Scientist: The target is a molybdate transport system regulatory protein from Alphaproteobacteria, possibly a single domain: MIGPGKAELLERIDRCGSIAAAGREMRMSYKRAWQLIGTLNSMFRDPVVDSTRGGPGGGGAALTETGKKVLELYRAFEADAAQAGAARLDTMRAMLVDIPEGK

The starting antibody Fv is: VH: EVQLVESGGGVVQPGGSLRLSCVASGFTLSRYGINWVRQAPGKGLEWVAFVSHVRGKKYYAESVRGRFTISRDDSKNTVFLQMDSLRPEDTAIYYCAKVYSIISGKPSEDSTPHWGQGTLVTVSS VL: QSALTQPASVSGSPGQSITISCTGTTSDLNDDSFVSWYQQHPGKAPKAIIFDDDKRASGISNRFSGSKFGNTASLTISGLQAEDEADYYCAAYGSSDTYLFGGGTKVTVL

Modelled complex:
Amino acid sequence: MIGPGKAELLERIDRCGSIAAAGREMRMSYKRAWQLIGTLNSMFRDPVVDSTRGGPGGGGAALTETGKKVLELYRAFEADAAQAGAARLDTMRAMLVDIPEGK
Amino acid sequence: EVQLVESGGGVVQPGGSLRLSCVASGFTLSRYGINWVRQAPGKGLEWVAFVSHVRGKKYYAESVRGRFTISRDDSKNTVFLQMDSLRPEDTAIYYCAKVYSIISGKPSEDSTPHWGQGTLVTVSS
Amino acid sequence: QSALTQPASVSGSPGQSITISCTGTTSDLNDDSFVSWYQQHPGKAPKAIIFDDDKRASGISNRFSGSKFGNTASLTISGLQAEDEADYYCAAYGSSDTYLFGGGTKVTVL
Repeated sequence: MIGPGKAELLERIDRCGSIAAAGREMRMSYKRAWQLIGTLNSMFRDPVVDSTRGGPGGGGAALTETGKKVLELYRAFEADAAQAGAARLDTMRAMLVDIPEGK
Repeated sequence: EVQLVESGGGVVQPGGSLRLSCVASGFTLSRYGINWVRQAPGKGLEWVAFVSHVRGKKYYAESVRGRFTISRDDSKNTVFLQMDSLRPEDTAIYYCAKVYSIISGKPSEDSTPHWGQGTLVTVSS
Repeated sequence: QSALTQPASVSGSPGQSITISCTGTTSDLNDDSFVSWYQQHPGKAPKAIIFDDDKRASGISNRFSGSKFGNTASLTISGLQAEDEADYYCAAYGSSDTYLFGGGTKVTVL
């Protein structure tokens, strides 16, 4: 299953249209971004990113229909988990050490 | 088979205009960006312009910025290069070249670089 | 002026190995770049021989190999043959908004 870091990469590719630009926004090297895309495309039965090389900005990249669905499902899961866990998270927040103000 | 065919070259006087076409077949143009690369007689290759398949983002070499406009019409499998304010130093064979897919990881004609055969543009008075 | 520097010419005898260098500044050619090599015979369009630094294009003989170290890429042609006589161009792309070509190298087979 994908995590928040891979979901963020998908969002940035969708917005930027370029792996080079997405990598810059995440402060990662261009080749590292390509490695993560290779991992993402191997996780699912169909590729989630359609990408190219051989031009400025790497040649262009876009989410496939599968990639758009994966991102949609992940964000919906995050929202559901946040809602379902809210009471437990509130309890845990009450257990945190207080940060003194004005010290 | 993957093919790129350039057309629209010819002889034009300085200050004139030409519109080049690059017609694609054997692959889905809407999935790939296209470069224009030129070669002056007896000289090397020079990158001119690029249009991405993603939202049509355009890039130009500094030598042509403001004078050339690249565009694409995916419904006609065609990329265009509009060349205005032509100068003698724009005389060259103009090639279009497609980018290649890497994420698929499989060798295919879509996954390798391809160039057209070029169209000659001559700018002389 | 080409952004990538190649020797103007390289020659070798049949059966020998030759190497063509392609050097850029750190911003133009580095570990984060991808380098391609193109072969062009007189009167013909360029043909891809190497892409992604060291991968051969479809149908290209294993006599052609590519490598990259630091700011320099290299094309090696082993077992040199008469049909290898052509112009060779490197090209580099990466995170920048440009696509760079070398000035070209004429290979002569003696």

Where does it sit?

Colleague: Across the glycine-rich Arg53–Gly60 loop, the preceding strand and the helix bearing Tyr30 and Trp34. Binder residues carry HC or LC, numbered sequentially along each chain; unlabelled residues are the target's. Structures and outcomes here are computer predictions, so real binding may differ.

Scientist: Take HC R55Y and Y59S in CDR-H2, with LC F34H in CDR-L1 and S95R in CDR-L3. HC Arg55 hydrogen-bonds to the Asp14 and Arg15 backbone, HC Tyr59 touches Pro56, LC Phe34 touches Tyr30, Lys31, Trp34 and Arg53, and LC Ser95 bonds to Arg24. Is predicted binding worse?

Colleague: Yes, worse. The Arg15 and Arg24 bonds go, and LC His34 reaches only Arg53. Any of these losses could matter.

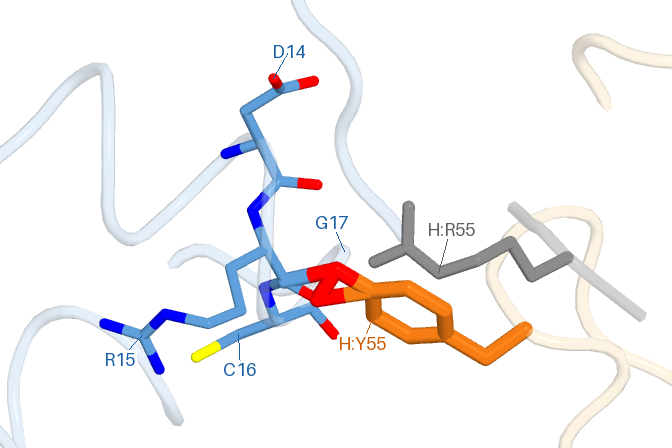
HC R55Y near Asp14 and Arg15, with the old side chain gray, the new orange and target residues blue. Here and below, any dashes link polar atoms that lie close in one sampled model; the text goes by what most predictions agree on, which may be fewer bonds.

Scientist: HC His53, in CDR-H2, rests against Gly60. Does H53Q weaken or strengthen predicted binding?

Colleague: Strengthens it. The flexible amide hydrogen-bonds to Thr52, probably anchoring the strand, and CDR-H3 gains contacts with Asp50 and Ser51. This becomes the template, our best design so far.

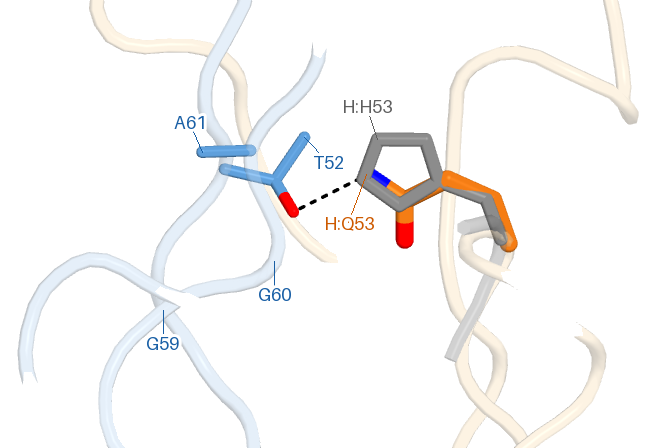
HC H53Q beside Thr52 and Gly60.

Scientist: Try HC R31H and N35K in CDR-H1, with Y100I and K106R in CDR-H3. HC Arg31 pairs with Asp50, HC Asn35 bonds to Gly54, HC Tyr100 touches Arg53 and Gly54, and HC Lys106 has no stable partner. Is modelled binding preserved?

Colleague: No, it's reduced. HC Ile100 still holds Arg53, but the Asp50 salt bridge and Gly54 bond disappear, plausibly explaining the drop.

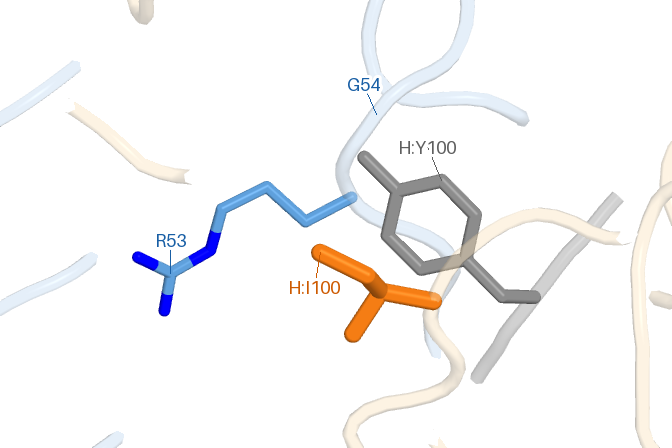
HC Y100I beside Arg53 and Gly54.

Scientist: HC Ser104, in CDR-H3, has no lasting contact. LC Phe34 touches Tyr30, Trp34 and Arg53, and LC Tyr93, in CDR-L3, touches Arg53 and Gly54. Quick question: do HC S104A, LC F34P and LC Y93F improve predicted binding?

Colleague: No, it's far worse. LC Pro34 keeps only Arg53, LC Phe93 shifts to Tyr30, Gly57 and Gly58, and HC Ala104 finds nothing. Their effects can't be separated yet.

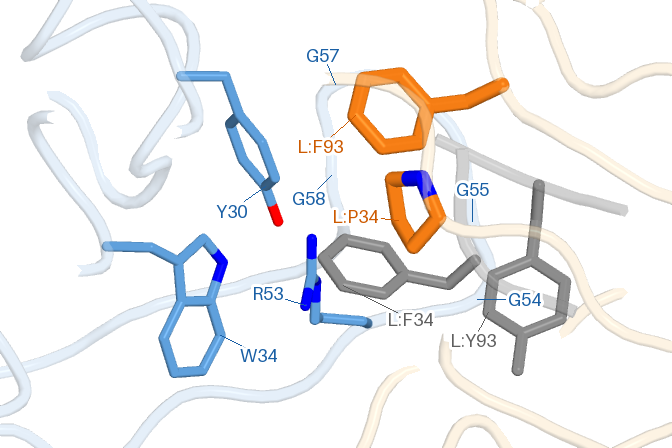
LC Y93F and F34P among Tyr30, Trp34 and Arg53.

Scientist: With LC F34P alone replacing that ring against Tyr30, Trp34 and Arg53, is the variant expected to bind less well?

Colleague: Yes, much less well. Again only Arg53 remains. In this template, proline apparently can't replace the aromatic packing.

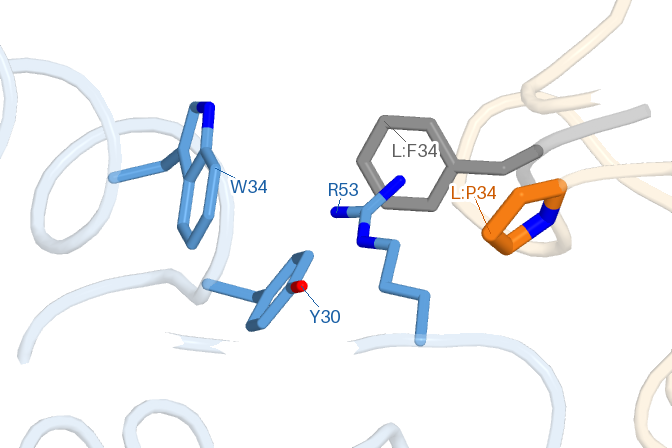
LC F34P with Tyr30, Trp34 and Arg53.

Scientist: Combine LC F34P with HC I102Y and K106R. HC Ile102, in CDR-H3, touches Trp34 and bonds to Ser51's backbone. Is predicted binding worse than the template's?

Colleague: Yes, far worse. The complex is too uncertain to interpret, and the proline alone already hurts here.

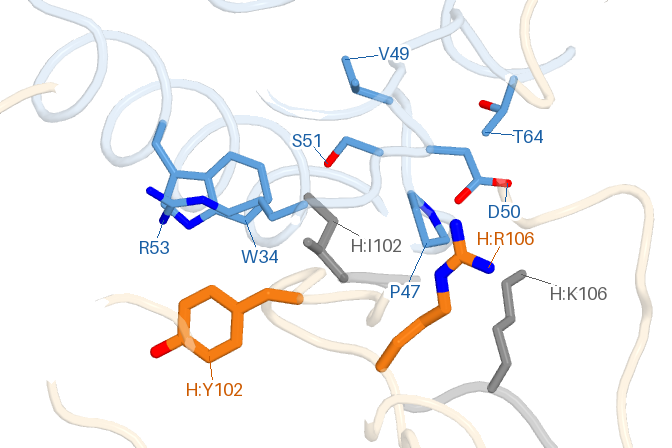
HC I102Y and K106R with Trp34, Pro47 and Ser51.

Scientist: Consider HC S104A and K106R with LC S33L and Y93F. Of the old residues, only LC Tyr93 has steady partners, Arg53 and Gly54. Does modelled binding weaken or strengthen?

Colleague: It strengthens, and all four swaps enter the template. HC Ala104 nestles against Trp34 and Ile37, while HC Arg106 bonds to the Asn41, Phe44 and Arg45 backbone. LC Phe93 meets Tyr30, Arg53 and Gly58; LC Leu33, in CDR-L1, stays free. The wider CDR-H3 grip probably helps, though no swap is isolated.

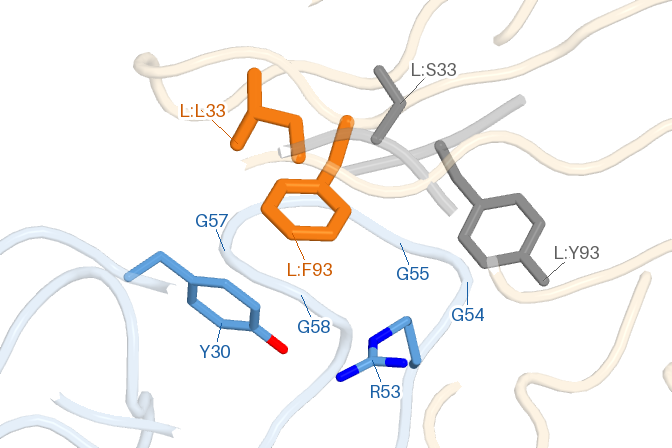
LC Y93F and S33L with Tyr30, Arg53 and Gly58.

Scientist: Suppose we revert HC Q53H, HC A104S and LC L33S. The glutamine holds Thr52 and Gly60, the alanine Trp34, Ile37 and Asn41, the leucine nothing. Is predicted binding preserved?

Colleague: No, it falls. LC Ser33 bonds to Lys31, but the Thr52 bond and alanine packing vanish. HC Arg106 also releases Asn41 and Phe44, suggesting it depends on its neighbours.

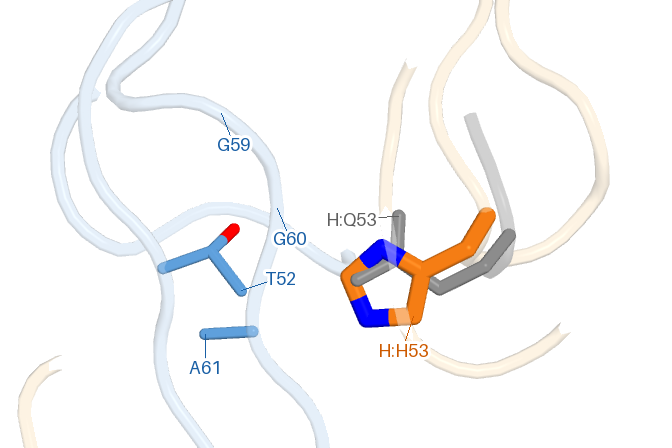
HC Q53H beside Thr52 and Gly60.

Scientist: HC Ile102 now touches Trp34, Thr52 and Arg53 and bonds to Ser51. Does I102Y alone improve predicted binding?

Colleague: No, it's far worse. Tyrosine keeps all but Thr52, yet HC Ile103 loses Asp50 and HC Arg106 loses contacts with Asn41 and Phe44. Perhaps the ring displaces the loop in this setting.

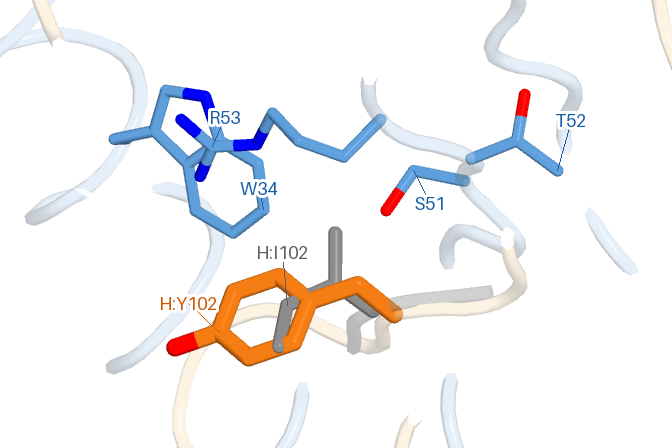
HC I102Y among Trp34, Ser51, Thr52 and Arg53.

Scientist: Take HC R55D with LC F93V and S95G. The arginine bonds to Asp14 and Arg15, the phenylalanine touches Tyr30, Arg53 and Gly58, and the serine bonds to Arg24. Is this expected to bind less well?

Colleague: Yes, less well. Aspartate can't donate those hydrogen bonds, valine reaches only Gly54, and glycine just grazes Arg24. Each could contribute.

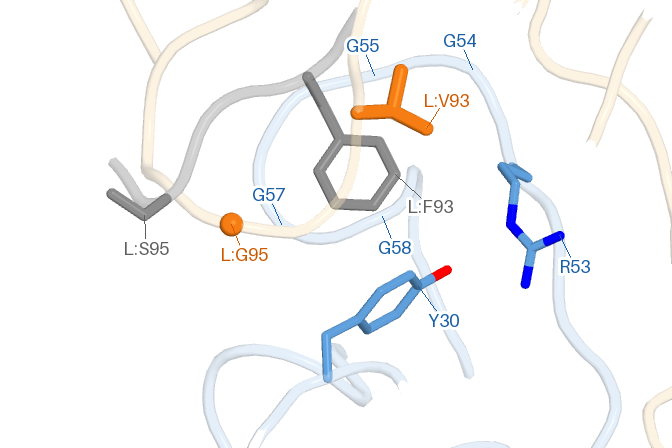
LC F93V and S95G with Tyr30, Arg53 and Gly54.

Scientist: Now HC I102Y and S111T with LC F34P. HC Ile102 holds Trp34 and Ser51 through Arg53, HC Ser111 in CDR-H3 has no partner, and LC Phe34 touches Tyr30 and Arg53. Is predicted binding worse?

Colleague: No, it's better, and this becomes the template. LC Pro34 now keeps both Tyr30 and Arg53, and LC Leu33 joins it against Tyr30. HC Tyr102 retains Trp34, Ser51 and Arg53, while HC Thr111 stays unengaged. Tyrosine and proline each hurt alone earlier, so context evidently matters, but the contacts don't fully explain the reversal.

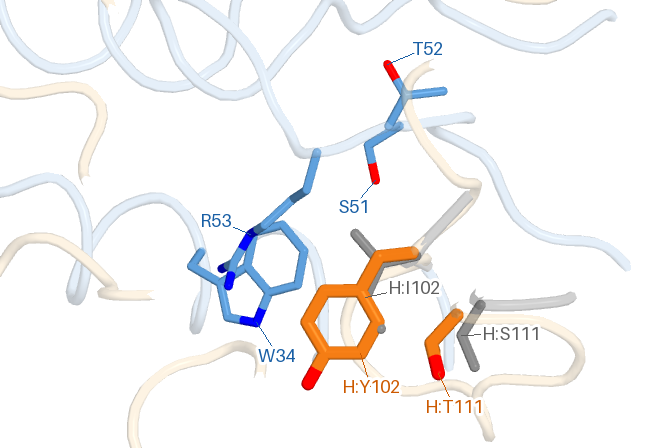
HC I102Y and S111T with Trp34, Ser51 and Arg53.

Scientist: Try HC N35K, V54P, Y100F and Y102R. The asparagine bonds to Gly54, the CDR-H2 valine touches Gly17 and Gly60, HC Tyr100 bonds to Arg53's backbone, and HC Tyr102 holds Trp34, Ser51 and Arg53. Does modelled binding weaken or strengthen?

Colleague: It weakens sharply. Proline finds new contacts, but the Gly54 and Arg53 bonds go. HC Arg102 loses Trp34 and sits near Arg53, where like charges probably repel.

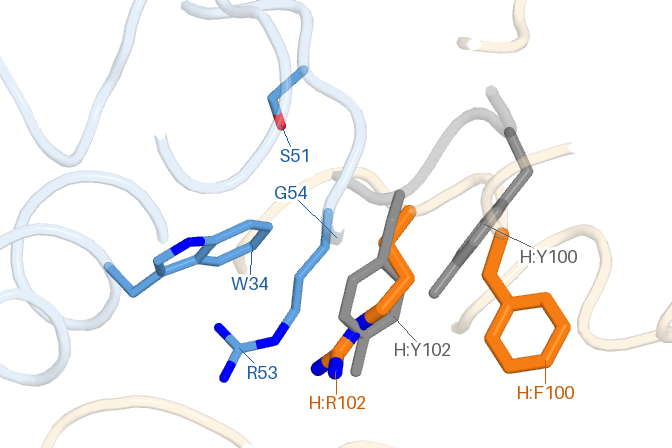
HC Y102R and Y100F near Trp34, Arg53 and Gly54.

Scientist: With HC Y102D alone replacing that tyrosine beside Trp34, Ser51 and Arg53, is predicted binding preserved?

Colleague: Yes, essentially, and the template stays. Aspartate keeps those contacts and adds a salt bridge to Arg53, perhaps offsetting the lost ring.

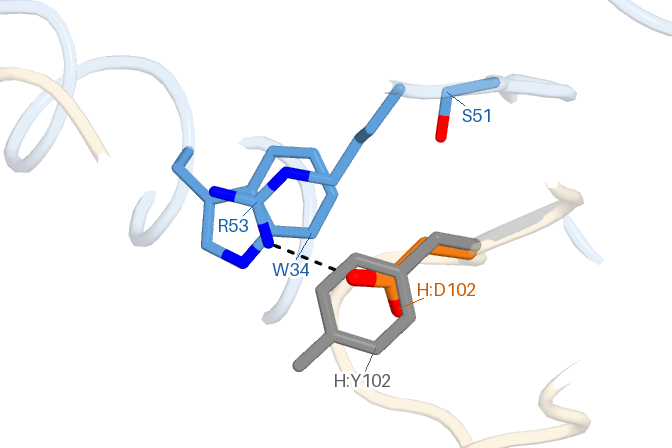
HC Y102D beside Trp34, Ser51 and Arg53.

Scientist: HC Gly105, in CDR-H3, bonds through its backbone to Ser42. Does G105L improve predicted binding?

Colleague: No, it's worse. Leucine only brushes Asp50 and Thr64, HC Tyr102 loses Ser51, and HC Ala104 loses Trp34. The loop likely needs glycine's small size or flexibility.

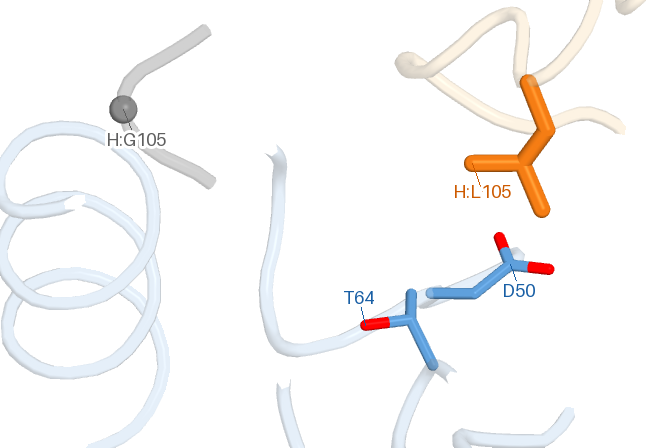
HC G105L with Asp50 and Thr64, the old binder overlaid on the new pose.

Scientist: Consider HC I103Y in CDR-H3 with LC D97Y and Y99L in CDR-L3. The isoleucine skims Trp34, Asn41 and the strand, the aspartate pairs with Arg24, and the tyrosine lines Gly54 through Pro56. Is this expected to bind less well?

Colleague: Yes, much less well, with no reliable pose. Removing a salt bridge and a ring while adding bulk could all contribute.

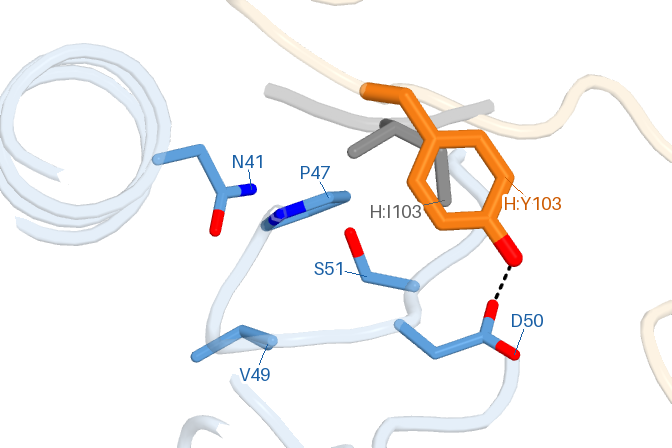
HC I103Y near Asn41, Pro47 and Asp50.

Scientist: Which design comes out best, and what does this target want?

Colleague: The template with HC H53Q, I102Y, S104A, K106R and S111T plus LC S33L, F34P and Y93F, predicted to bind far better than the start: VH: EVQLVESGGGVVQPGGSLRLSCVASGFTLSRYGINWVRQAPGKGLEWVAFVSQVRGKKYYAESVRGRFTISRDDSKNTVFLQMDSLRPEDTAIYYCAKVYSYIAGRPSEDTTPHWGQGTLVTVSS VL: QSALTQPASVSGSPGQSITISCTGTTSDLNDDLPVSWYQQHPGKAPKAIIFDDDKRASGISNRFSGSKFGNTASLTISGLQAEDEADYYCAAFGSSDTYLFGGGTKVTVL

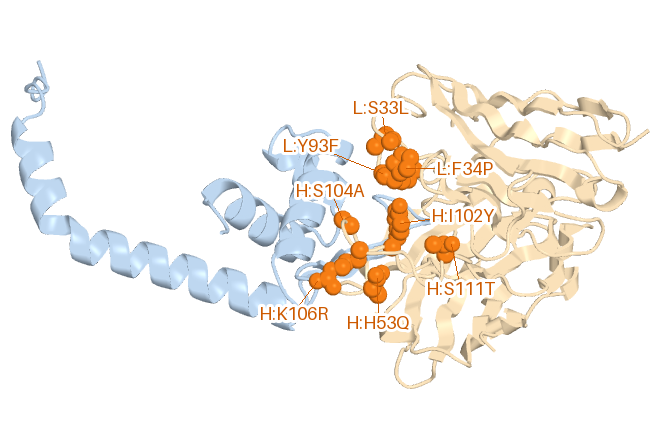
The final complex, target pale blue and binder pale orange, with changed side chains as orange spheres.

Colleague: The predictions favor hydrogen-bond donors: HC Gln53 for Thr52, and HC Asn35, Arg55 and Arg106 for exposed target backbone. They favor aromatics along the glycine-rich loop, including LC Phe93 and Tyr99, small residues at HC 104 and 105, and acids at LC 52 and 97 facing Arg53 and Arg24. HC 100 and 102 supply backbone bonds, with tyrosine or aspartate suiting 102 in this template.

They disfavor bulk at HC 105 and, less certainly, positive charge at HC 35 or 102. HC Tyr102 and LC Pro34 are favored only in the final combination, so avoid carrying either over alone.